Student: Which surface of the target does the binder cover?

Tutor: Mostly a run of strands and their adjoining loops, where charged side chains lie beside exposed hydrophobic ones.

Student: The target is a DUF3024 family protein from Algoriphagus: MAFSKEHLRDIESSLTIWLALRRPDEEIRNKLDLGYTIKGQDIFLEEVRPIWNKPSESMRNPFAKIKYEKSTDLWKIYWMRGNLKWAAYEPKAEVVKLELALEEIVNDPIIVFLGRCIKPVLFLSGSLL

Our first baseline is this 72-residue minibinder: QPPLFKILDAEQVQNEDGQPVFRVTAQDENGKIYYGYSTDELDEGDQNKFVRLIAEDDPDDSYLMKFRVIEQ

This is the structural model for those sequences.
């Protein structure tokens, strides 16, 4: 099952805004960047690193999954454990809007999304408002 | 015959039972990149080598493929 065309447009608009706010500084992007992939009704947030000698391609490492449940109209949040299994994000497992999921993942109060996937420098520079 | 993949990256992690699991990034003959894991051993020594893999969908993970190594 996949998102409707209209729903997908809204989702990609929200993700574009999120990326604009959260991408690391240009000097860091050559080594580590953020991205997303949509598969069915799952949105994966990814750590993105360039492939040596192939500047048009990247290696991607998913660290968060946001799943839309059409039957409830709710968004479920998951994080990638070190054993490569998705676990429900217990502090706030479900939200009513995609933007609330993105906000929670950025805040990361229990340090399960970005602390594993990005260097402490990005977290410390999170003093930006 | 299972297709050949070039191993772009391999990293050992542990599952819940402490058993090794290998995070694998692999590229097929057409240049398409696949992200997955293997319970068969694939490590840094296999990087940039060609290995015959079966890539299977994982019913519990729409992102990571399950790889099975056919040749050692």
């Amino acid at each position: 099952m996949a998102f409707s065309k209209e729903h997908l447009r809204d989702i990609e608009s929200s993700l574009t805004i999120w990326l604009a706010l959260r991408r690391p500084d240009e000097e860091i992007r050559n080594k580590l960047d953020l991205g997303y992939t949509i598969k069915g009704q799952d949105i994966f947030l990814e750590e993105v690193r360039p492939i040596w000698n192939k500047p048009s391609e990247s290696m991607r490492n998913p660290f968060a999954k946001i799943k839309y449940e059409k039957s409830t109209d709710l968004w479920k949040i998951y994080w990638m454990r070190g054993n490569l299994k998705w676990a429900a994000y217990e502090p706030k497992a479900e939200v009513v809007k995609l933007e609330l999921a993105l906000e929670e993942i950025v805040n990361d109060p229990i340090i399960v999304f970005l602390g594993r996937c990005i260097k402490p420098v990005l977290f410390l520079s999170g003093s930006l408002l | 015959q299972p297709p050949l993949f070039k191993i772009l990256d391999a990293e050992q992690v542990q599952n819940e039972d402490g058993q090794p699991v290998f995070r694998v990034t692999a590229q097929d003959e057409n240049g398409k990149i696949y992200y997955g894991y293997s319970t068969d051993e694939l490590d840094e020594g296999d990087q940039n080598k060609f290995v015959r893999l079966i890539a299977e969908d994982d019913p519990d993970d729409s992102y990571l493929m399950k790889f099975r190594v056919i040749e050692q």

How should I read the results?

Tutor: The structures and binding effects are all computed, and only experiments could confirm them. Every mutation is in the binder, and each mutant is compared with the baseline, the best design so far.

Student: Glu16 forms a salt bridge with target Arg81, while Tyr35 lies against target Met59 and Arg60 and hydrogen-bonds to the backbone there. Is Glu16Asp+Tyr35Arg predicted to bind worse than the baseline?

Tutor: Yes, worse, with no reliable binding mode. Trading a ring for a positive charge beside target Arg60 may be unfavorable, but either mutation could be responsible.

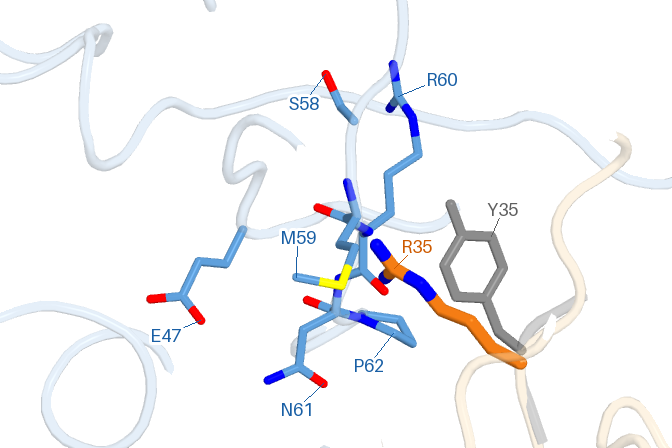
Tyr35Arg is overlaid near target Ser58 to Pro62, with old side chains gray, new ones orange and target residues blue. In every panel, a dashed line is a polar contact in that particular model; the text counts only contacts that most of the models share.

Student: Arg23 hydrogen-bonds to target Asn61 and rests on Leu84. After Arg23Lys, does predicted binding go down?

Tutor: Yes, it goes down, and the placement becomes uncertain. Lysine keeps the charge, so arginine's reach or flat guanidinium group probably matters.

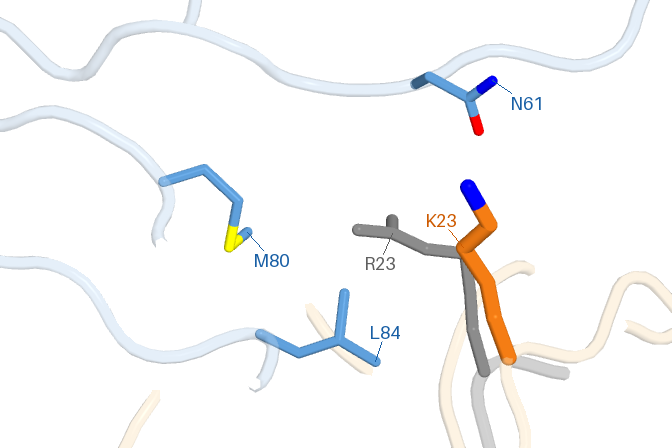
Arg23Lys is shown with target Asn61, Met80 and Leu84.

Student: Gln14 grazes target Gly82 and Asn83, and Tyr63 sits on target Phe44, Glu46 and Pro62, hydrogen-bonding to the glutamate. With Gln14Pro+Arg23Trp+Tyr63Arg, would modelled binding strengthen?

Tutor: No, it would weaken, leaving no trustworthy complex. Proline can disrupt a strand, tryptophan is bulky, and position 63 loses its ring, so there are several suspects.

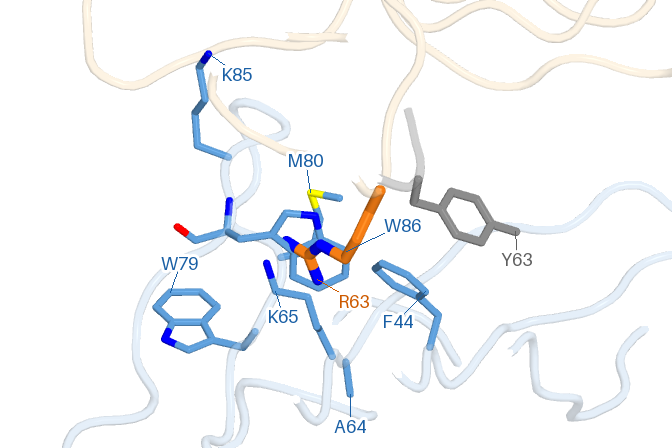
Tyr63Arg is overlaid near target Phe44, Met80 and Trp86.

Student: Is Arg23His, again beside target Asn61 and Leu84, a predicted gain in affinity?

Tutor: No, it reduces predicted affinity, and no dependable pose emerges. Histidine is shorter and mostly neutral, so it may imitate arginine poorly.

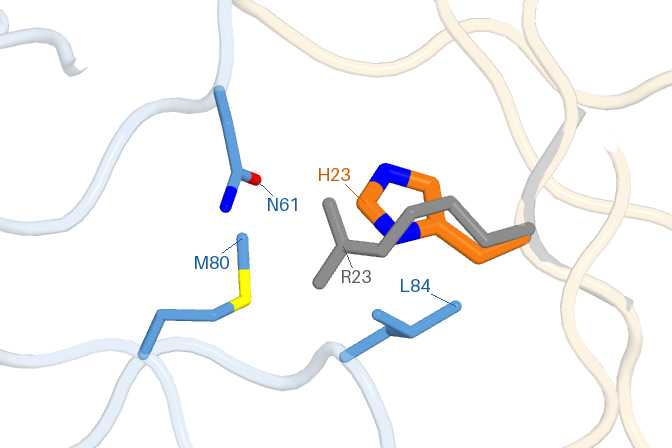
Arg23His appears beside target Asn61, Met80 and Leu84.

Student: Asp9 touches target Met59, Val13 touches target Leu84, and Val21 only brushes that leucine. Does Asp9Glu+Val13Leu+Val21Leu hold on more tightly in the model?

Tutor: Seemingly yes, and it becomes the baseline. Glu9 adds a salt bridge to target Arg49, Leu13 stays on Leu84, and Leu21 reaches Asn83. Longer side chains plausibly close gaps, though the credit is shared. The binder's Arg23 now lies near the like charge of target Arg49.

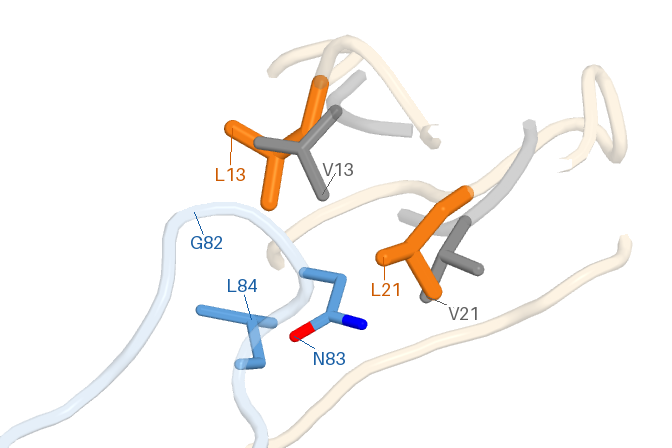
Val13Leu+Val21Leu is shown with target Gly82, Asn83 and Leu84.

Student: Glu9 now pairs with target Arg49 and touches Met59. Tighter or looser predicted binding after Glu9Arg?

Tutor: Neither, really, so Glu9 stays. Arg9 loses the salt bridge but still touches target Met59, while Arg23 recovers its hydrogen bond to target Asn61. That may compensate, and the bridge looks dispensable.

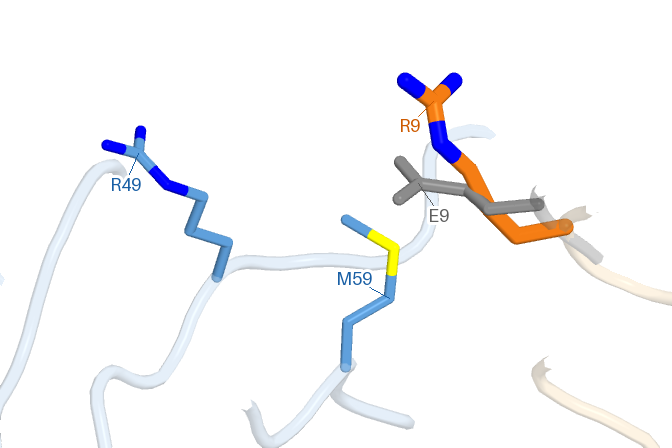
Glu9Arg is drawn with target Arg49 and Met59.

Student: Glu16 still pairs with target Arg81, and Tyr37 leans on target Leu84. Is Glu16Asp+Tyr37Ser predicted to bind worse?

Tutor: No, better, and both mutations join the baseline. Asp16 bridges to target Arg81 and Lys85 and hydrogen-bonds to Asn83, while Ser37 hardly reaches Leu84. The shorter acid may suit this basic loop, or removing the ring may help. It also casts suspicion on Tyr35Arg in the first mutant.

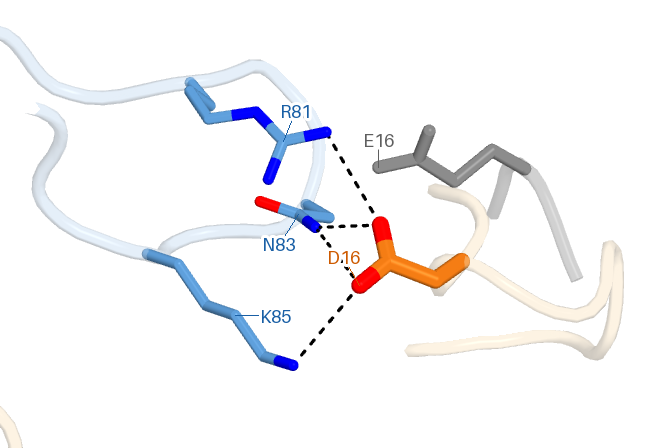
Glu16Asp is shown among target Arg81, Asn83 and Lys85.

Student: Arg23 rests on target Leu84, while Gln27 and Gly31 skim target Lys54 and Glu57, respectively. After Arg23Ala+Gln27Tyr+Gly31His, does predicted binding fall?

Tutor: Yes, steeply. Tyr27 and His31 both hydrogen-bond to target Lys54, and Ala23 still touches Leu84, but Tyr35 loses its contacts with target Met59 and the Arg60 backbone. The new bonds apparently cannot offset that shift or the missing arginine.

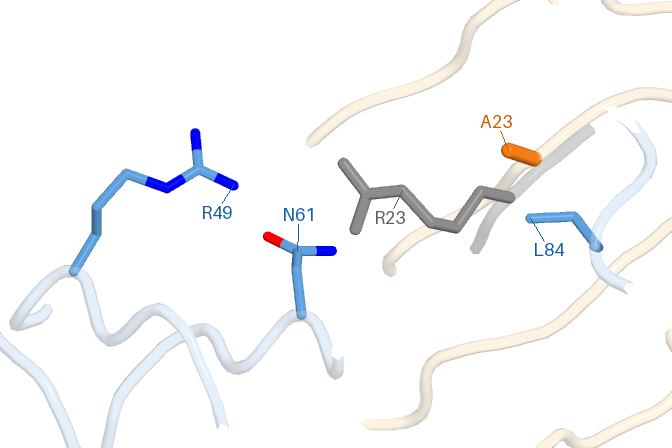
Arg23Ala is drawn with target Arg49, Asn61 and Leu84.

Student: Leu13 sits against target Leu84. If the binder carried Leu13Val, would predicted binding get stronger?

Tutor: No, much weaker. Val13 has no stable contact, the binder shifts, and both Asp16's bridge to target Arg81 and Leu21's contact with Asn83 disappear. Valine reached target Leu84 in the starting design, but this baseline seems to need leucine's extra length.

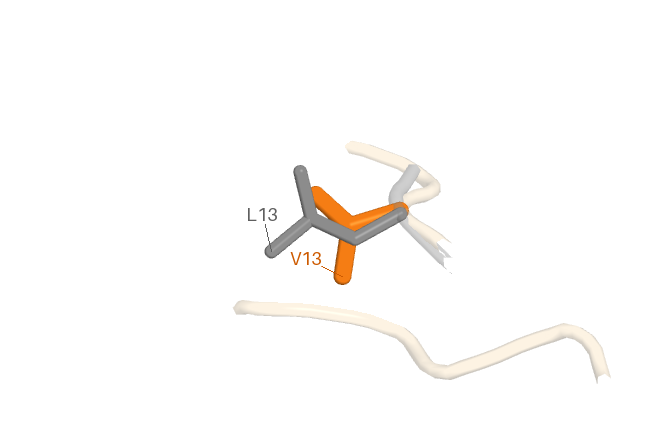
Leu13Val is shown in an overlay, with no target residue near enough to draw.

Student: Tyr35 lies along target Ser58 to Arg60, Tyr63 touches target Lys39, Phe44, Glu46 and Pro62, and Leu64 meets target Met80. Does Tyr35Phe+Tyr63Thr+Leu64Val raise predicted affinity?

Tutor: No, it drops sharply, and the binder has no convincing position. Losing a hydroxyl at 35, a ring at 63 and length at 64 could each contribute.

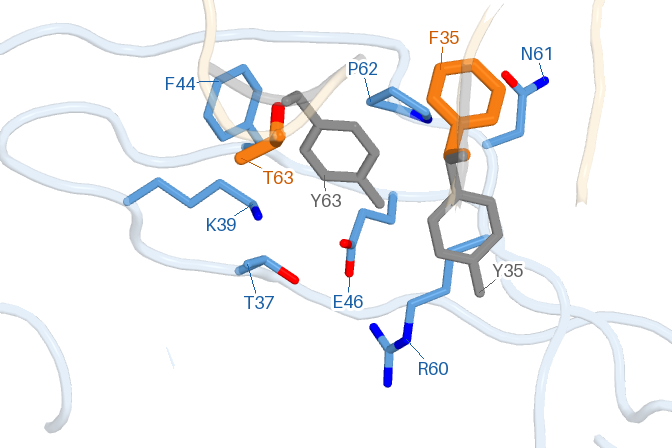
Tyr63Thr+Tyr35Phe is overlaid near target Phe44, Glu46, Arg60 and Pro62.

Student: Asp61 touches and hydrogen-bonds to target Trp86, and Arg23 lies between target Arg49 and Leu84. Does Arg23His+Asp61Ala grip more tightly in the model?

Tutor: Seemingly not; its grip loosens greatly, with no clear docking. Alanine's side chain cannot hydrogen-bond, but Arg23His was unfavorable alone earlier, so Asp61's share is unknown.

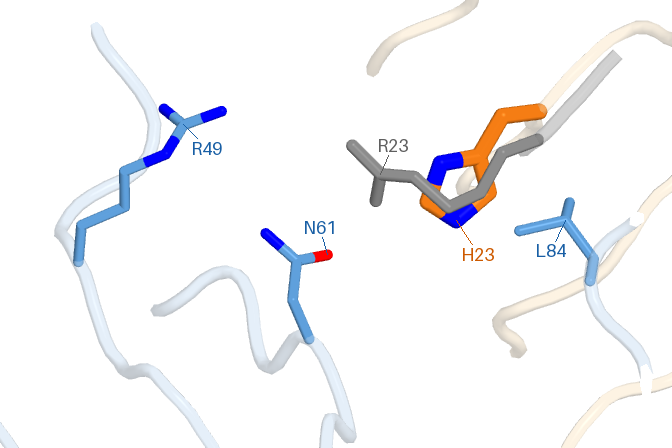
Arg23His is shown with target Arg49, Asn61 and Leu84.

Student: Glu9 contacts target Arg49 and Met59, Gln14 skirts Gly82 and Asn83, and Leu64 meets Met80. Tighter or looser predicted binding after Glu9Ile+Gln14Leu+Leu64Val?

Tutor: Far looser, without a credible complex. Since Glu9Arg was tolerated, the lost salt bridge is an unlikely sole explanation. Isoleucine's branching, a greasier position 14 or a shorter position 64 might matter.

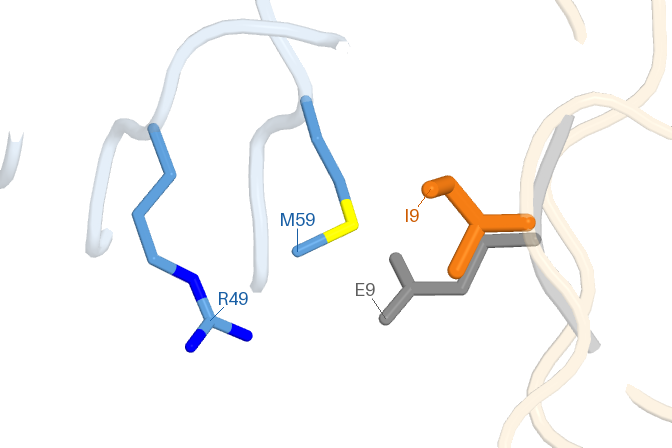
Glu9Ile appears beside target Arg49 and Met59.

Student: Tyr35 covers target Met59 and Arg60 and bonds to the backbone of Ser58 and Arg60. Is Tyr35Glu predicted to bind worse?

Tutor: Yes, far worse. The binder adopts another pose, with the Glu35 backbone hydrogen-bonding to that of target Gly82. An acid near target Arg60 sounds attractive, but the site seems to favor tyrosine's ring and hydroxyl.

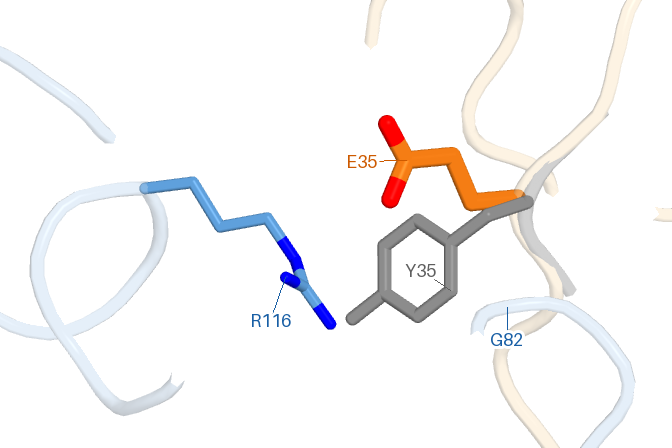
Tyr35Glu is shown in an overlay with target Gly82 and Arg116.

Student: Gln19 has no lasting contact with the target. After Gln19Asn, does predicted binding go down?

Tutor: Yes, a long way. Asn19 makes no lasting contact either, yet Asp16 loses its hydrogen bond to target Asn83, and Tyr35 its bond to the target Arg60 backbone. The effect is presumably indirect, and the contacts don't explain its size.

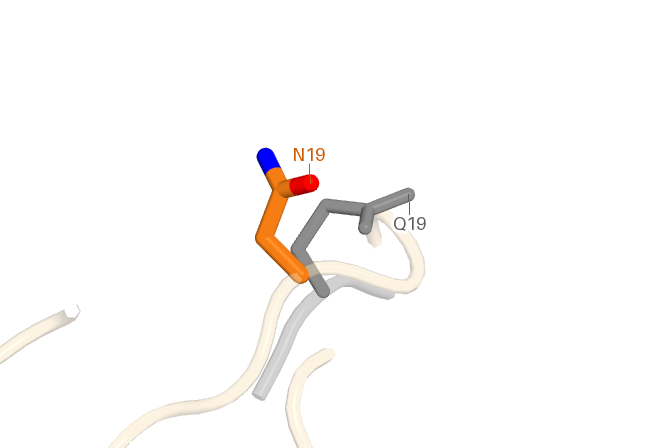
Gln19Asn is shown with no target residue close enough to draw.

Student: Gly31 just reaches target Glu57, and Tyr63 rests on target Phe44 and bonds to Glu46. Would Gly31Gln+Tyr63His strengthen modelled binding?

Tutor: No, it would weaken it severely, leaving the pose unresolved. Histidine's smaller ring may not span the patch, or position 31 may need glycine's flexibility.

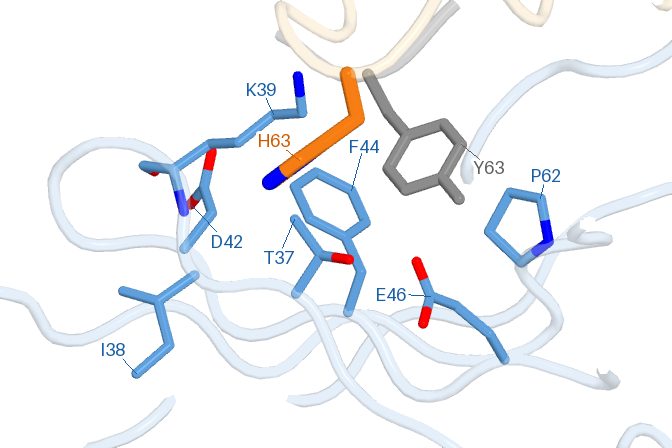
Tyr63His is overlaid near target Lys39, Phe44, Glu46 and Pro62.

Student: Glu9 pairs with target Arg49, Gln27 brushes Lys54, and Tyr35 covers Met59 and Arg60. Is Glu9Asp+Gln27Glu+Tyr35Arg a predicted gain in affinity?

Tutor: No, a large loss, with no reliable placement. Given Tyr35Glu, I suspect the missing tyrosine, though the other mutations may contribute.

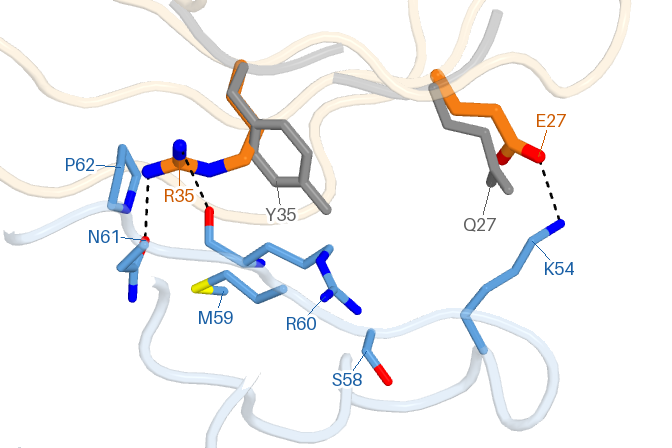
Tyr35Arg+Gln27Glu is drawn with target Lys54 and Ser58 to Pro62.

Student: Thr25 makes only glancing contact with target Met59. Does Thr25Asn hold on more tightly in the model?

Tutor: Seemingly yes, and it is the new baseline. Asn25 settles against target Met59 and hydrogen-bonds to Asn61, probably because its amide reaches farther than threonine's hydroxyl. The binder's Leu8 and Ile33 also close on target Met59, while Tyr35 moves from target Met59 and Arg60 onto Asn61.

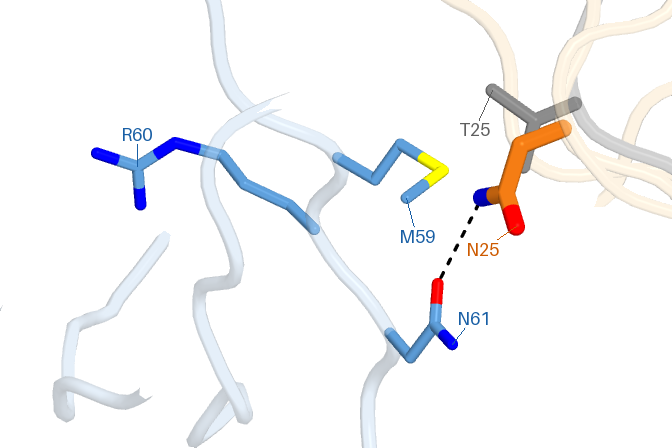
Thr25Asn is shown beside target Met59, Arg60 and Asn61.

Student: Glu9 pairs with target Arg49, Arg23 touches Leu84, and Tyr63 bonds to Glu46. Tighter or looser predicted binding after Glu9Gln+Arg23His+Tyr63Phe?

Tutor: Much looser, and the docking is uncertain. Phenylalanine lacks the hydroxyl for target Glu46, but Arg23His alone might explain the loss.

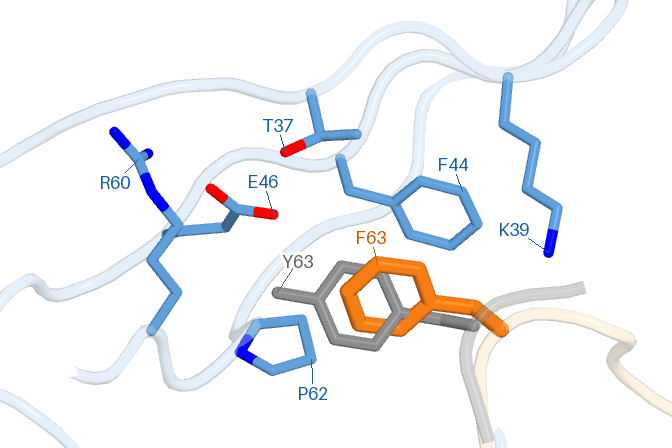
Tyr63Phe is drawn with target Lys39, Phe44, Glu46 and Pro62.

Student: Asp61 hydrogen-bonds to target Trp86, and Ser62 touches target Lys39. Is Asp61Val+Ser62Met predicted to bind worse?

Tutor: Yes, far worse, with no dependable complex. Valine gives up the hydrogen bond and methionine may crowd the loop, but their effects can't be separated.

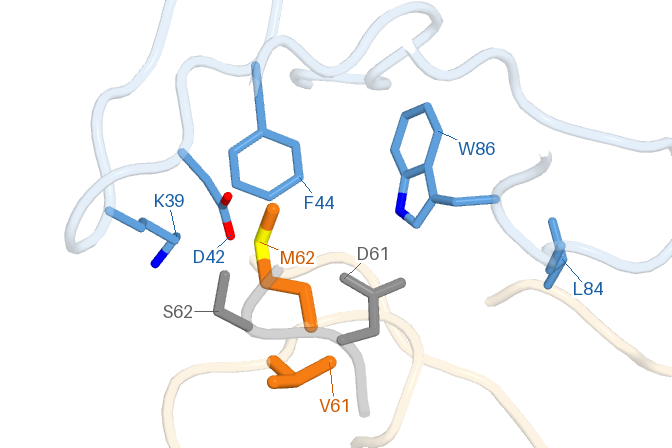
Ser62Met+Asp61Val is overlaid near target Lys39, Asp42 and Trp86.

Student: Which design is best overall?

Tutor: The one carrying Asp9Glu+Val13Leu+Glu16Asp+Val21Leu+Thr25Asn+Tyr37Ser, which has a confidently modelled interface and is predicted to bind far better than the start.

Its sequence is: QPPLFKILEAEQLQNDDGQPLFRVNAQDENGKIYYGSSTDELDEGDQNKFVRLIAEDDPDDSYLMKFRVIEQ

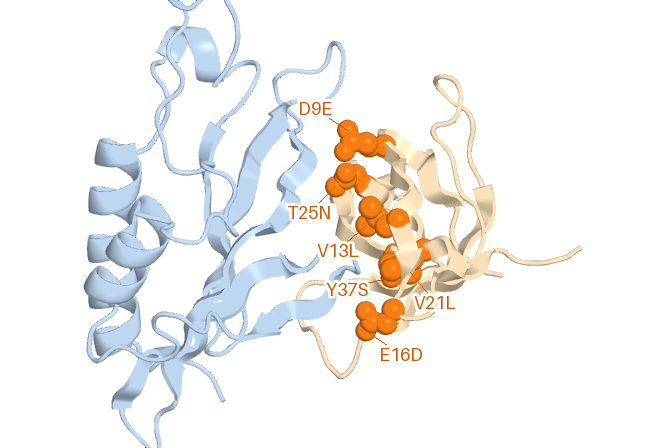
The final complex has the target in pale blue, the binder in pale orange and the mutated side chains as orange spheres.

Student: So what does this target want from a binder?

Tutor: The predictions favor covering target Leu84 with Leu13, Leu21 and Arg23, and meeting target Met59 and Asn61 with an amide at binder position 25. Tyr35 supplies a ring against target Asn61, Pro62 and Met80. Single mutations directly support the choices at 13, 23, 25 and 35.

On evidence from combined mutations, they also favor a short acid at 16 facing target Arg81 and Asn83, Tyr63 over target Phe44 and Glu46, and small polar residues at 61 and 62 beside target Trp86 and Lys39. Position 9 accepts a long side chain of either charge.

They disfavor shortening Leu13, putting a charge at 35, or replacing Arg23, even with lysine. And as Gln19Asn suggests, a conservative mutation outside the contact surface can still cost much of the predicted binding.